# Design review: an antibody Fv against a Bacillales phage protein

A phenylalanine on a helix, met by residues from both antibody chains, marked this site on a phage protein from Bacillales. Around it lay other hydrophobic side chains and a run of acidic ones. Every verdict on binding came from a prediction of the interface, and the structures too were computed rather than measured.

Target sequence: MLTKFTEFDVAFAKQALRIEQDWTEDDIELAFFIEAARDFIRTHSQRTDAELDERPMASALVVKMVSDLYYGRSATGKVGFDVIFDNYLKLLRTFNI

Starting Fv: VH: EVQLVESGGGLVQPGGSLRLSCAASGFTIGKKVMTWVRQAPGKGLEWVSYILRRGDYTYYADSVKGRFTISRDNSKNTLYLQMNSLRAEDTAVYYCARVSKLNKTPGLDVWGQGTLVTVSS VL: DIQMTQSPSSLSASVGDRVTITCQASQDISSKLNWYQQKPGKAPKLLIYDATSLQTGVPSRFSGSGSGTDFTFTISSLQPEDIATYYCQQTRRISLTFGQGTKVEIK

Numbering is sequential along each chain and follows no antibody scheme. Binder residues are marked VH or VL, and unmarked residues belong to the target.

At the start, that phenylalanine, F32, touched VH V33, VH Y50, VH L52 and VL I94. CDR-H2 reached from the acidic E25, D26 and E29 to the hydrophobic F33, L69, F81 and I84. CDR-H3 lay over D27 and I28, and CDR-L3 faced E35, D39 and R42. Each trial was built on and compared with the best design so far, called the template.

## Trial 1: VH K101L

According to the prediction, VH K101L made the binder better at holding the target. The CDR-H3 lysine had lain against D27 and I28 and formed a salt bridge with D27. Leucine gave up the bridge, kept both neighbours and reached A31, while VH P106 moved from I28 to F32. A nonpolar side chain probably suited I28 and A31 well enough to outweigh the lost ion pair. The edit entered the template.

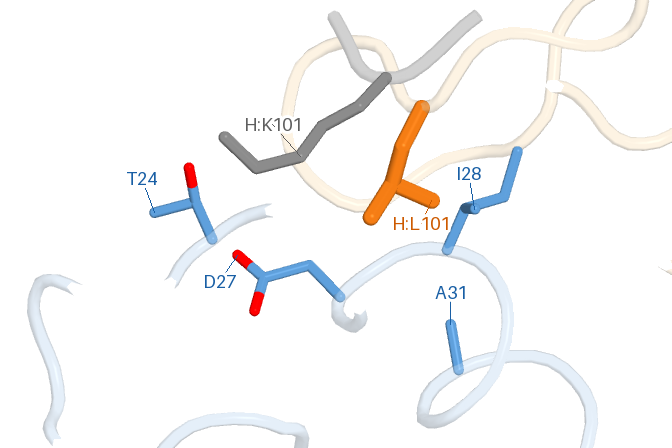
VH K101L, with the old side chain in gray, the new one in orange and target residues T24, D27, I28 and A31 in blue. The close-ups each come from a single predicted structure, whose polar contacts are dashed; only those that persist from model to model count as bonds in the text.

## Trial 2: VH L52F/L101F

VH L52F/L101F greatly weakened predicted binding. Each phenylalanine kept its leucine's partners: E29, F32, F33 and F81 in CDR-H2, and D27, I28 and A31 in CDR-H3. However, VH T58 lost its backbone hydrogen bond to V79, and VH V99 left F32. The larger rings may have disturbed the surrounding fit, though neither could be blamed alone. Both leucines stayed.

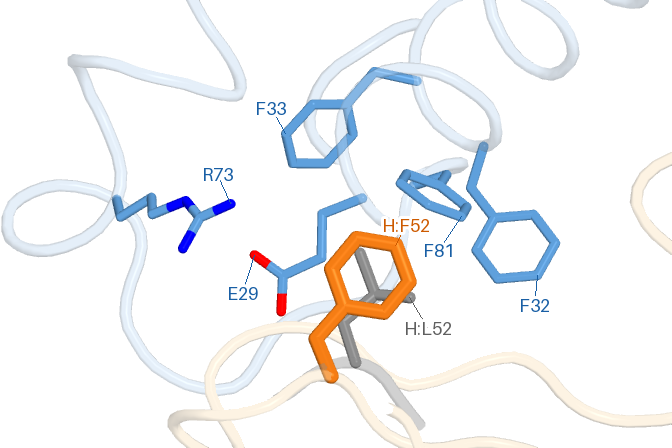
VH L52F with target residues E29, F32, F33 and F81.

## Trial 3: VH R53K/VL I94M

In the model, VH R53K/VL I94M seemed not to matter for binding. In CDR-H2, lysine preserved the arginine's salt bridge to D26 and hydrogen bond to the E25 backbone, but not its bridge to E29. In CDR-L3, methionine stayed against A36 and D39 and exchanged F81 for E35. Conserving the charge of one position and the hydrophobicity of the other may have been enough. The template was unchanged.

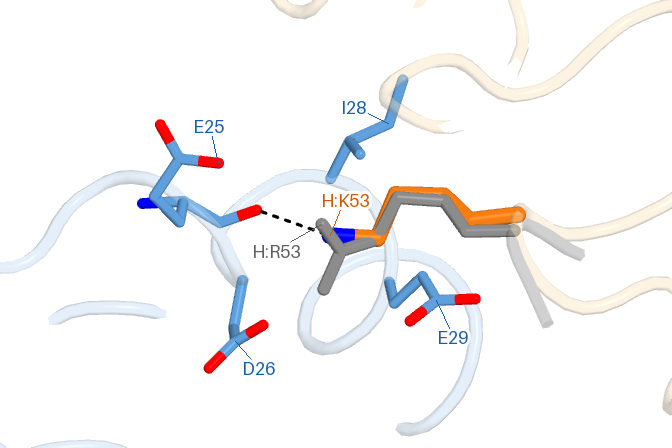
VH R53K with target residues E25, D26, I28 and E29.

## Trial 4: VH G55E/L108M

The VH G55E/L108M variant, as computed, might well have bound more tightly than the template. The CDR-H2 glycine had only grazed G77, and the glutamate made no lasting contact, nor did either residue at VH 108 in CDR-H3. Nearby, VH D56 and VH Y57 settled against V79, and VH R54 gained a backbone hydrogen bond to E29 and left the like-charged R73. An adjustment of CDR-H2 could explain the gain, but the two edits were never separated. Both were carried forward.

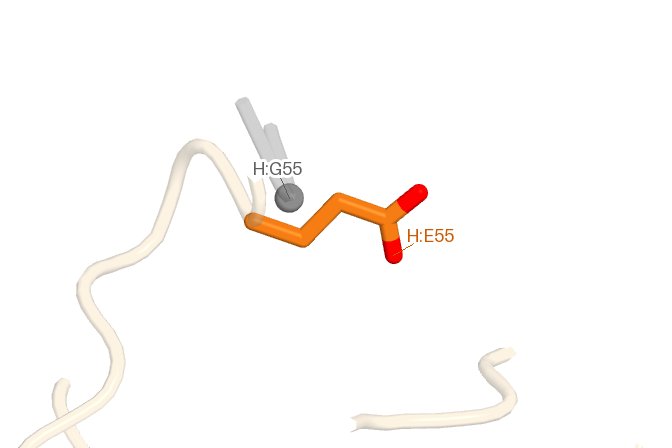
VH G55E, with no target residue close enough to be drawn.

## Trial 5: VH L101K

With VH L101K in the binder, affinity was predicted to fall sharply. The restored lysine touched D27 and I28 and hydrogen-bonded to T24, without recovering its original salt bridge. VH L52 also lost F81, and VH V99 lost F32. Together with the first trial, this suggested that nonpolar packing served this part of CDR-H3 better than a charge facing the acidic residues. Leucine was retained.

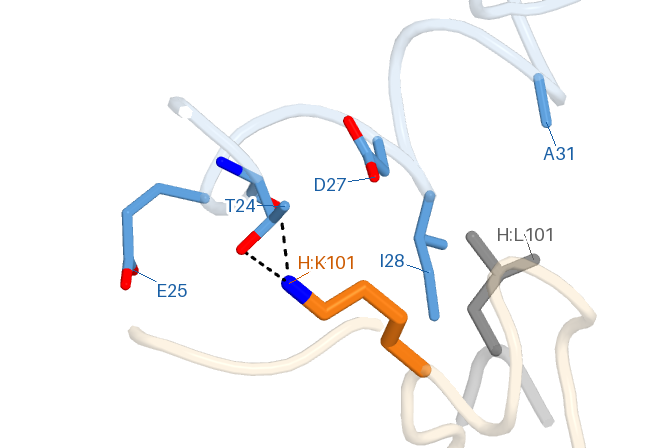
VH L101K with target residues T24, D27, I28 and A31.

## Trial 6: VH Y50G/L52R

The prediction had VH Y50G/L52R making the binder far worse at holding the target. Both original CDR-H2 residues had rested on F32, and the leucine also met E29, F33 and F81. The variant could not be placed reliably, so its contacts were unknown. Removing a ring and putting a charge among phenylalanines were both plausible causes. Neither edit was kept.

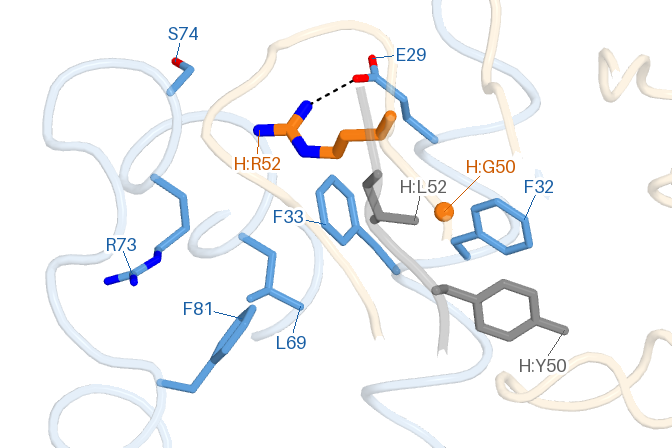
VH Y50G/L52R with target residues E29, F32, F33 and F81.

## Trial 7: VH Y57L

VH Y57L weakened modelled binding by a wide margin. This CDR-H2 tyrosine had covered F33, L69, V79, G80, F81 and I84 and hydrogen-bonded to the L69 backbone. Leucine held only F33 and F81. Hydrophobicity alone was apparently insufficient without the ring's reach and its hydroxyl. The template kept tyrosine.

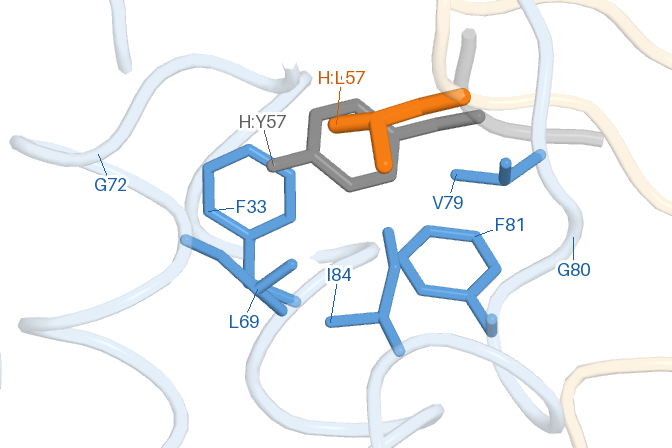
VH Y57L with target residues F33, L69, V79, G80, F81 and I84.

## Trial 8: VL R92F

VL R92F appeared to make little difference to computed binding. The CDR-L3 arginine had formed a salt bridge with E35 and a hydrogen bond to the T6 backbone, but sat close to the positive R38 and R42. Phenylalanine merely brushed E35, R42 and D49. Relief from repulsion may have offset the lost polar bonds. The edit was not adopted.

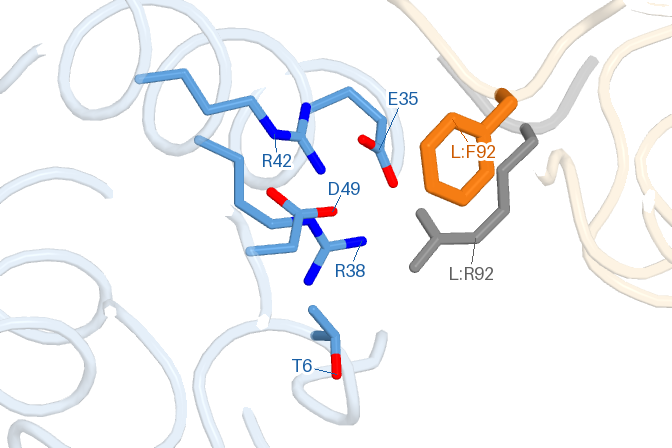
VL R92F with target residues T6, E35, R38, R42 and D49.

## Trial 9: VH L52Y

Taken alone, VH L52Y gave a variant expected to bind far less tightly than the template. Leucine had fitted among E29, F32, F33 and F81, whereas the tyrosine variant yielded no trustworthy arrangement to inspect. The space may have been too confined for a large ring with a polar tip, in keeping with the losses of the pairs that put phenylalanine or arginine here. Leucine remained.

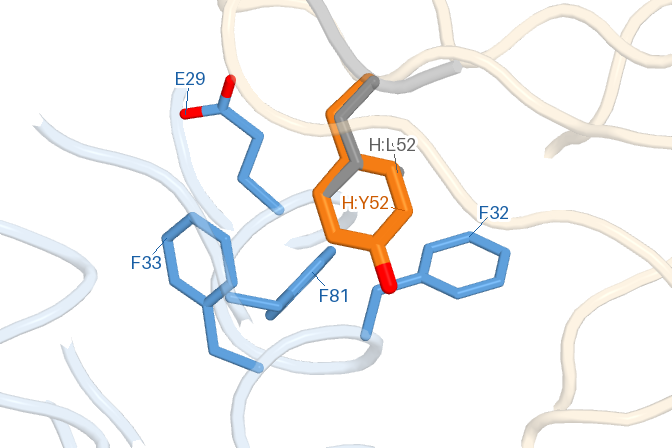
VH L52Y with target residues E29, F32, F33 and F81.

## Trial 10: VL I94L

When the binder carried VL I94L, its predicted affinity held about steady. Leucine kept the isoleucine's contacts with F32, E35 and A36 and lost only D39. Given the earlier neutral pair containing methionine, this CDR-L3 position seemed to accept several medium-sized hydrophobic shapes. The template kept isoleucine.

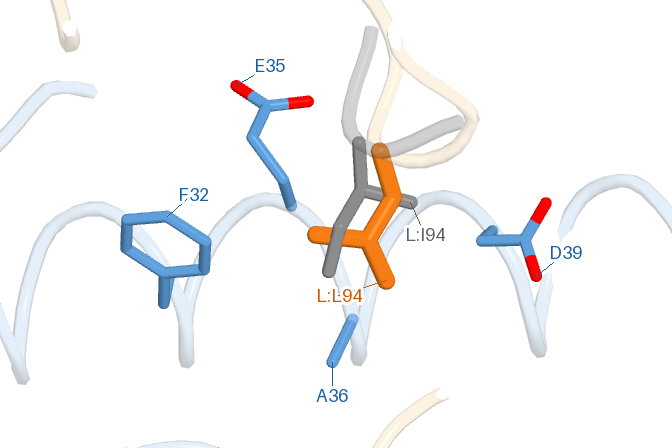
VL I94L with target residues F32, E35, A36 and D39.

## Trial 11: VH Y57H

By the prediction, VH Y57H left the binder much worse at holding the target. Of the tyrosine's broad patch, histidine retained only F33, and the hydrogen bond to L69 disappeared. A new bond from VH R54 to the G72 backbone did not compensate. The smaller, more polar ring probably could not span the patch, much as leucine could not. The edit was dropped.

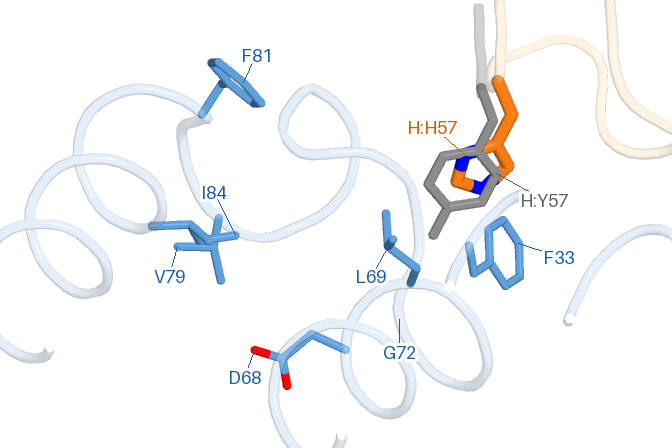
VH Y57H with target residues F33, L69, V79, F81 and I84.

## Trial 12: VH V33I/Y50F

VH V33I/Y50F severely weakened computed binding. Isoleucine in CDR-H1 still met I28 and F32, and phenylalanine in CDR-H2 still met F32, so their direct contacts did not explain the loss. Elsewhere, VH L101 lost D27 and VL I94 lost D39. Either the added bulk or the missing hydroxyl might have altered how the loops sat. The template stood.

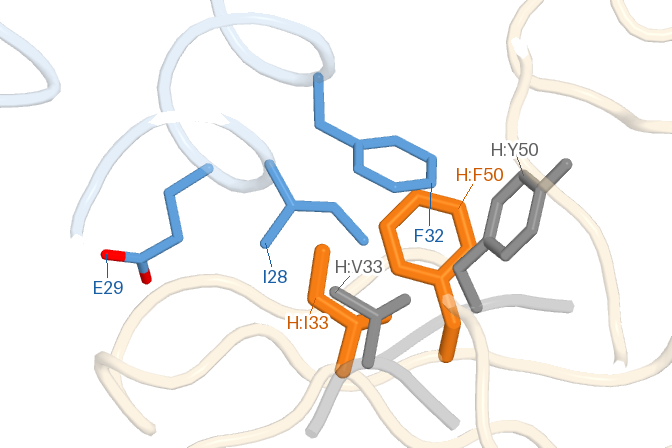
VH V33I/Y50F with target residues I28, E29 and F32.

## Trial 13: VH Y57V/VL R93E

VH Y57V/VL R93E seemed to hurt binding badly in the model. Valine lost the tyrosine's whole patch and touched only R73. In CDR-L3, arginine had lain against R42 and formed a salt bridge with D49, while glutamate sat near the equally negative D39. The Fv shifted, and VH Y59 lost its hydrogen bond to D39. Earlier losses at VH 57 made valine a likely contributor, leaving the cost of the charge reversal unknown. Both edits were discarded.

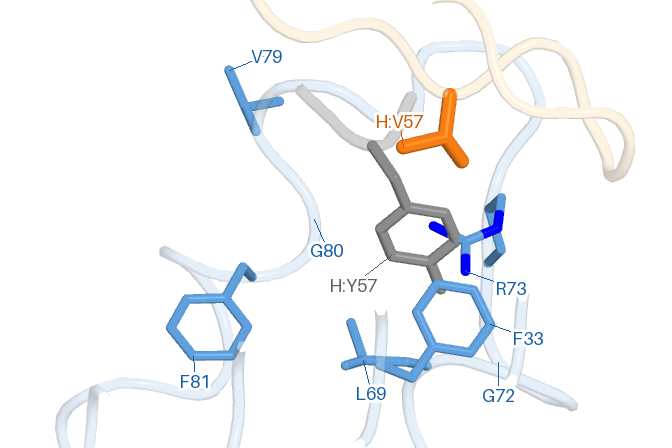
VH Y57V with target residues F33, L69, R73, V79 and F81.

## Trial 14: VH R54T

On its own, VH R54T gave a variant that might well have bound far less tightly than the template, by prediction. In the template's model, this CDR-H2 arginine formed a salt bridge with E29, lay against F33 and Y70 and hydrogen-bonded to the Y70 backbone. Threonine kept only the bond from its own backbone to E29. It presumably lacked the length and charge for the rest. Arginine stayed.

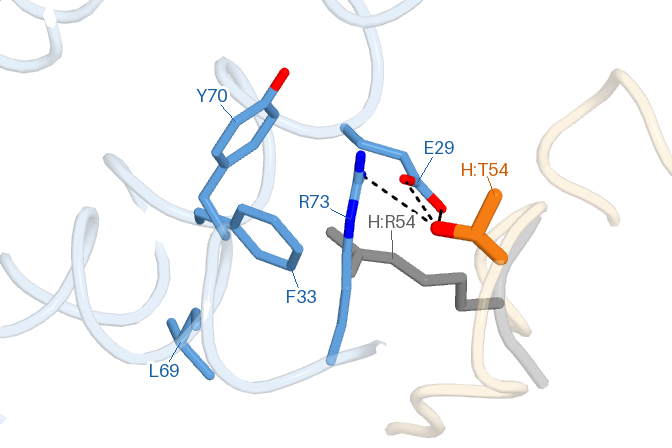
VH R54T with target residues E29, F33, Y70 and R73.

## Trial 15: VL L96P

With VL L96P in place, predicted affinity rose. Neither leucine nor proline at this CDR-L3 position touched the target consistently, so contacts offered no explanation. Proline restricts the backbone and might have steadied the loop or its fit against VH, but that remained conjecture. The edit joined the template.

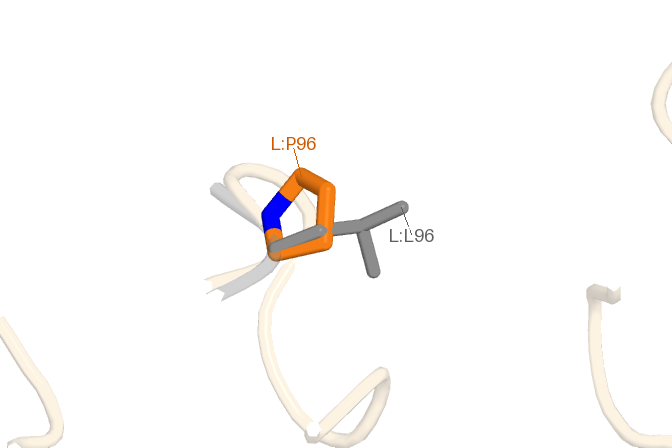
VL L96P, with no target residue near enough to be shown.

## Trial 16: VH V33I/L52I

According to the prediction, VH V33I/L52I made the binder far worse at holding the target. Both positions kept their partners: I28 and F32 for VH 33, and E29, F32, F33 and F81 for VH 52. However, VH R53 lost its hydrogen bonds to E25 and E29, and VH R54 lost its own to E29. Extra bulk or altered branching may have displaced CDR-H2, though neither edit was tested alone. The pair was rejected.

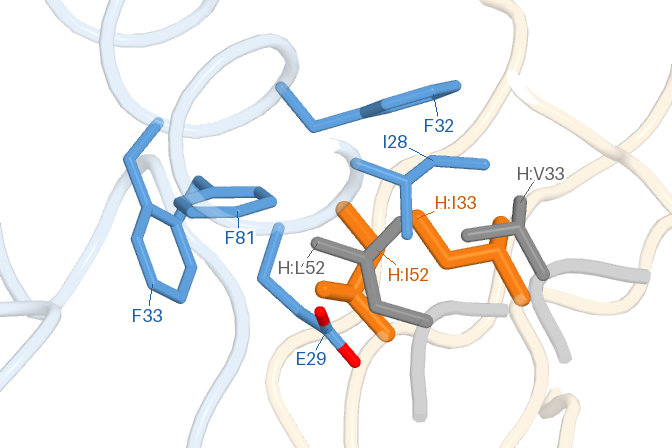
VH V33I/L52I with target residues I28, E29, F32, F33 and F81.

## The resulting design: VH G55E/K101L/L108M with VL L96P

The best design overall was the template from trial 15. It was predicted to bind far better than the starting Fv, and its interface was modelled with confidence. Of its four changed residues, only VH L101 made steady contact with the target.

Final Fv: VH: EVQLVESGGGLVQPGGSLRLSCAASGFTIGKKVMTWVRQAPGKGLEWVSYILRREDYTYYADSVKGRFTISRDNSKNTLYLQMNSLRAEDTAVYYCARVSLLNKTPGMDVWGQGTLVTVSS VL: DIQMTQSPSSLSASVGDRVTITCQASQDISSKLNWYQQKPGKAPKLLIYDATSLQTGVPSRFSGSGSGTDFTFTISSLQPEDIATYYCQQTRRISPTFGQGTKVEIK

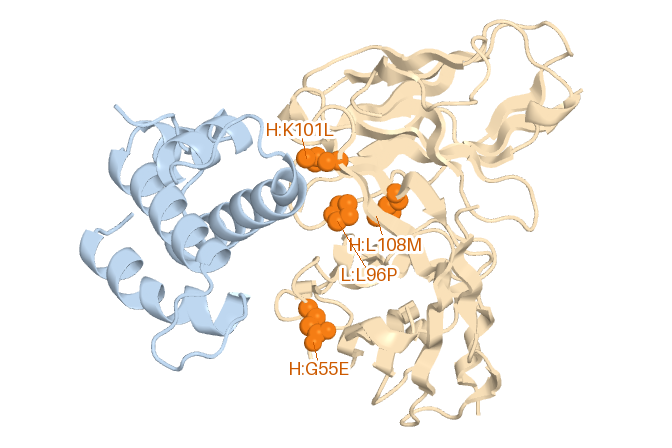
The whole final complex, with the target in pale blue, the binder in pale orange and the side chains that differ from the start as orange spheres.

## What this target wants from a binder

The predictions favored a close hydrophobic fit around F32 and F33, supplied by VH V33, VH Y50 and VH L52, with VH V99 and VH P106 alongside. They favored tyrosine at VH 57, spanning the patch around L69 and F81 and bonding to the L69 backbone, and leucine over lysine at VH 101 beside I28.

Near the acidic D26 and E29, the preferred designs had a positive residue at VH 53 and arginine at VH 54, although the latter's side-chain contacts varied between models and were absent from the final one. VH Y59 supplied a hydrogen bond to D39 but was never varied. CDR-L3 appeared more permissive, accepting phenylalanine at VL 92 and medium-sized hydrophobic residues at VL 94. Away from direct contact, the predictions favored VL P96 and the pair VH E55/M108.

The changes to avoid, on these predictions, were smaller residues at VH 57, a short neutral side chain at VH 54, a return to lysine at VH 101, and large or charged residues at VH 52. Around F32, even conservative pairs of edits brought large predicted losses.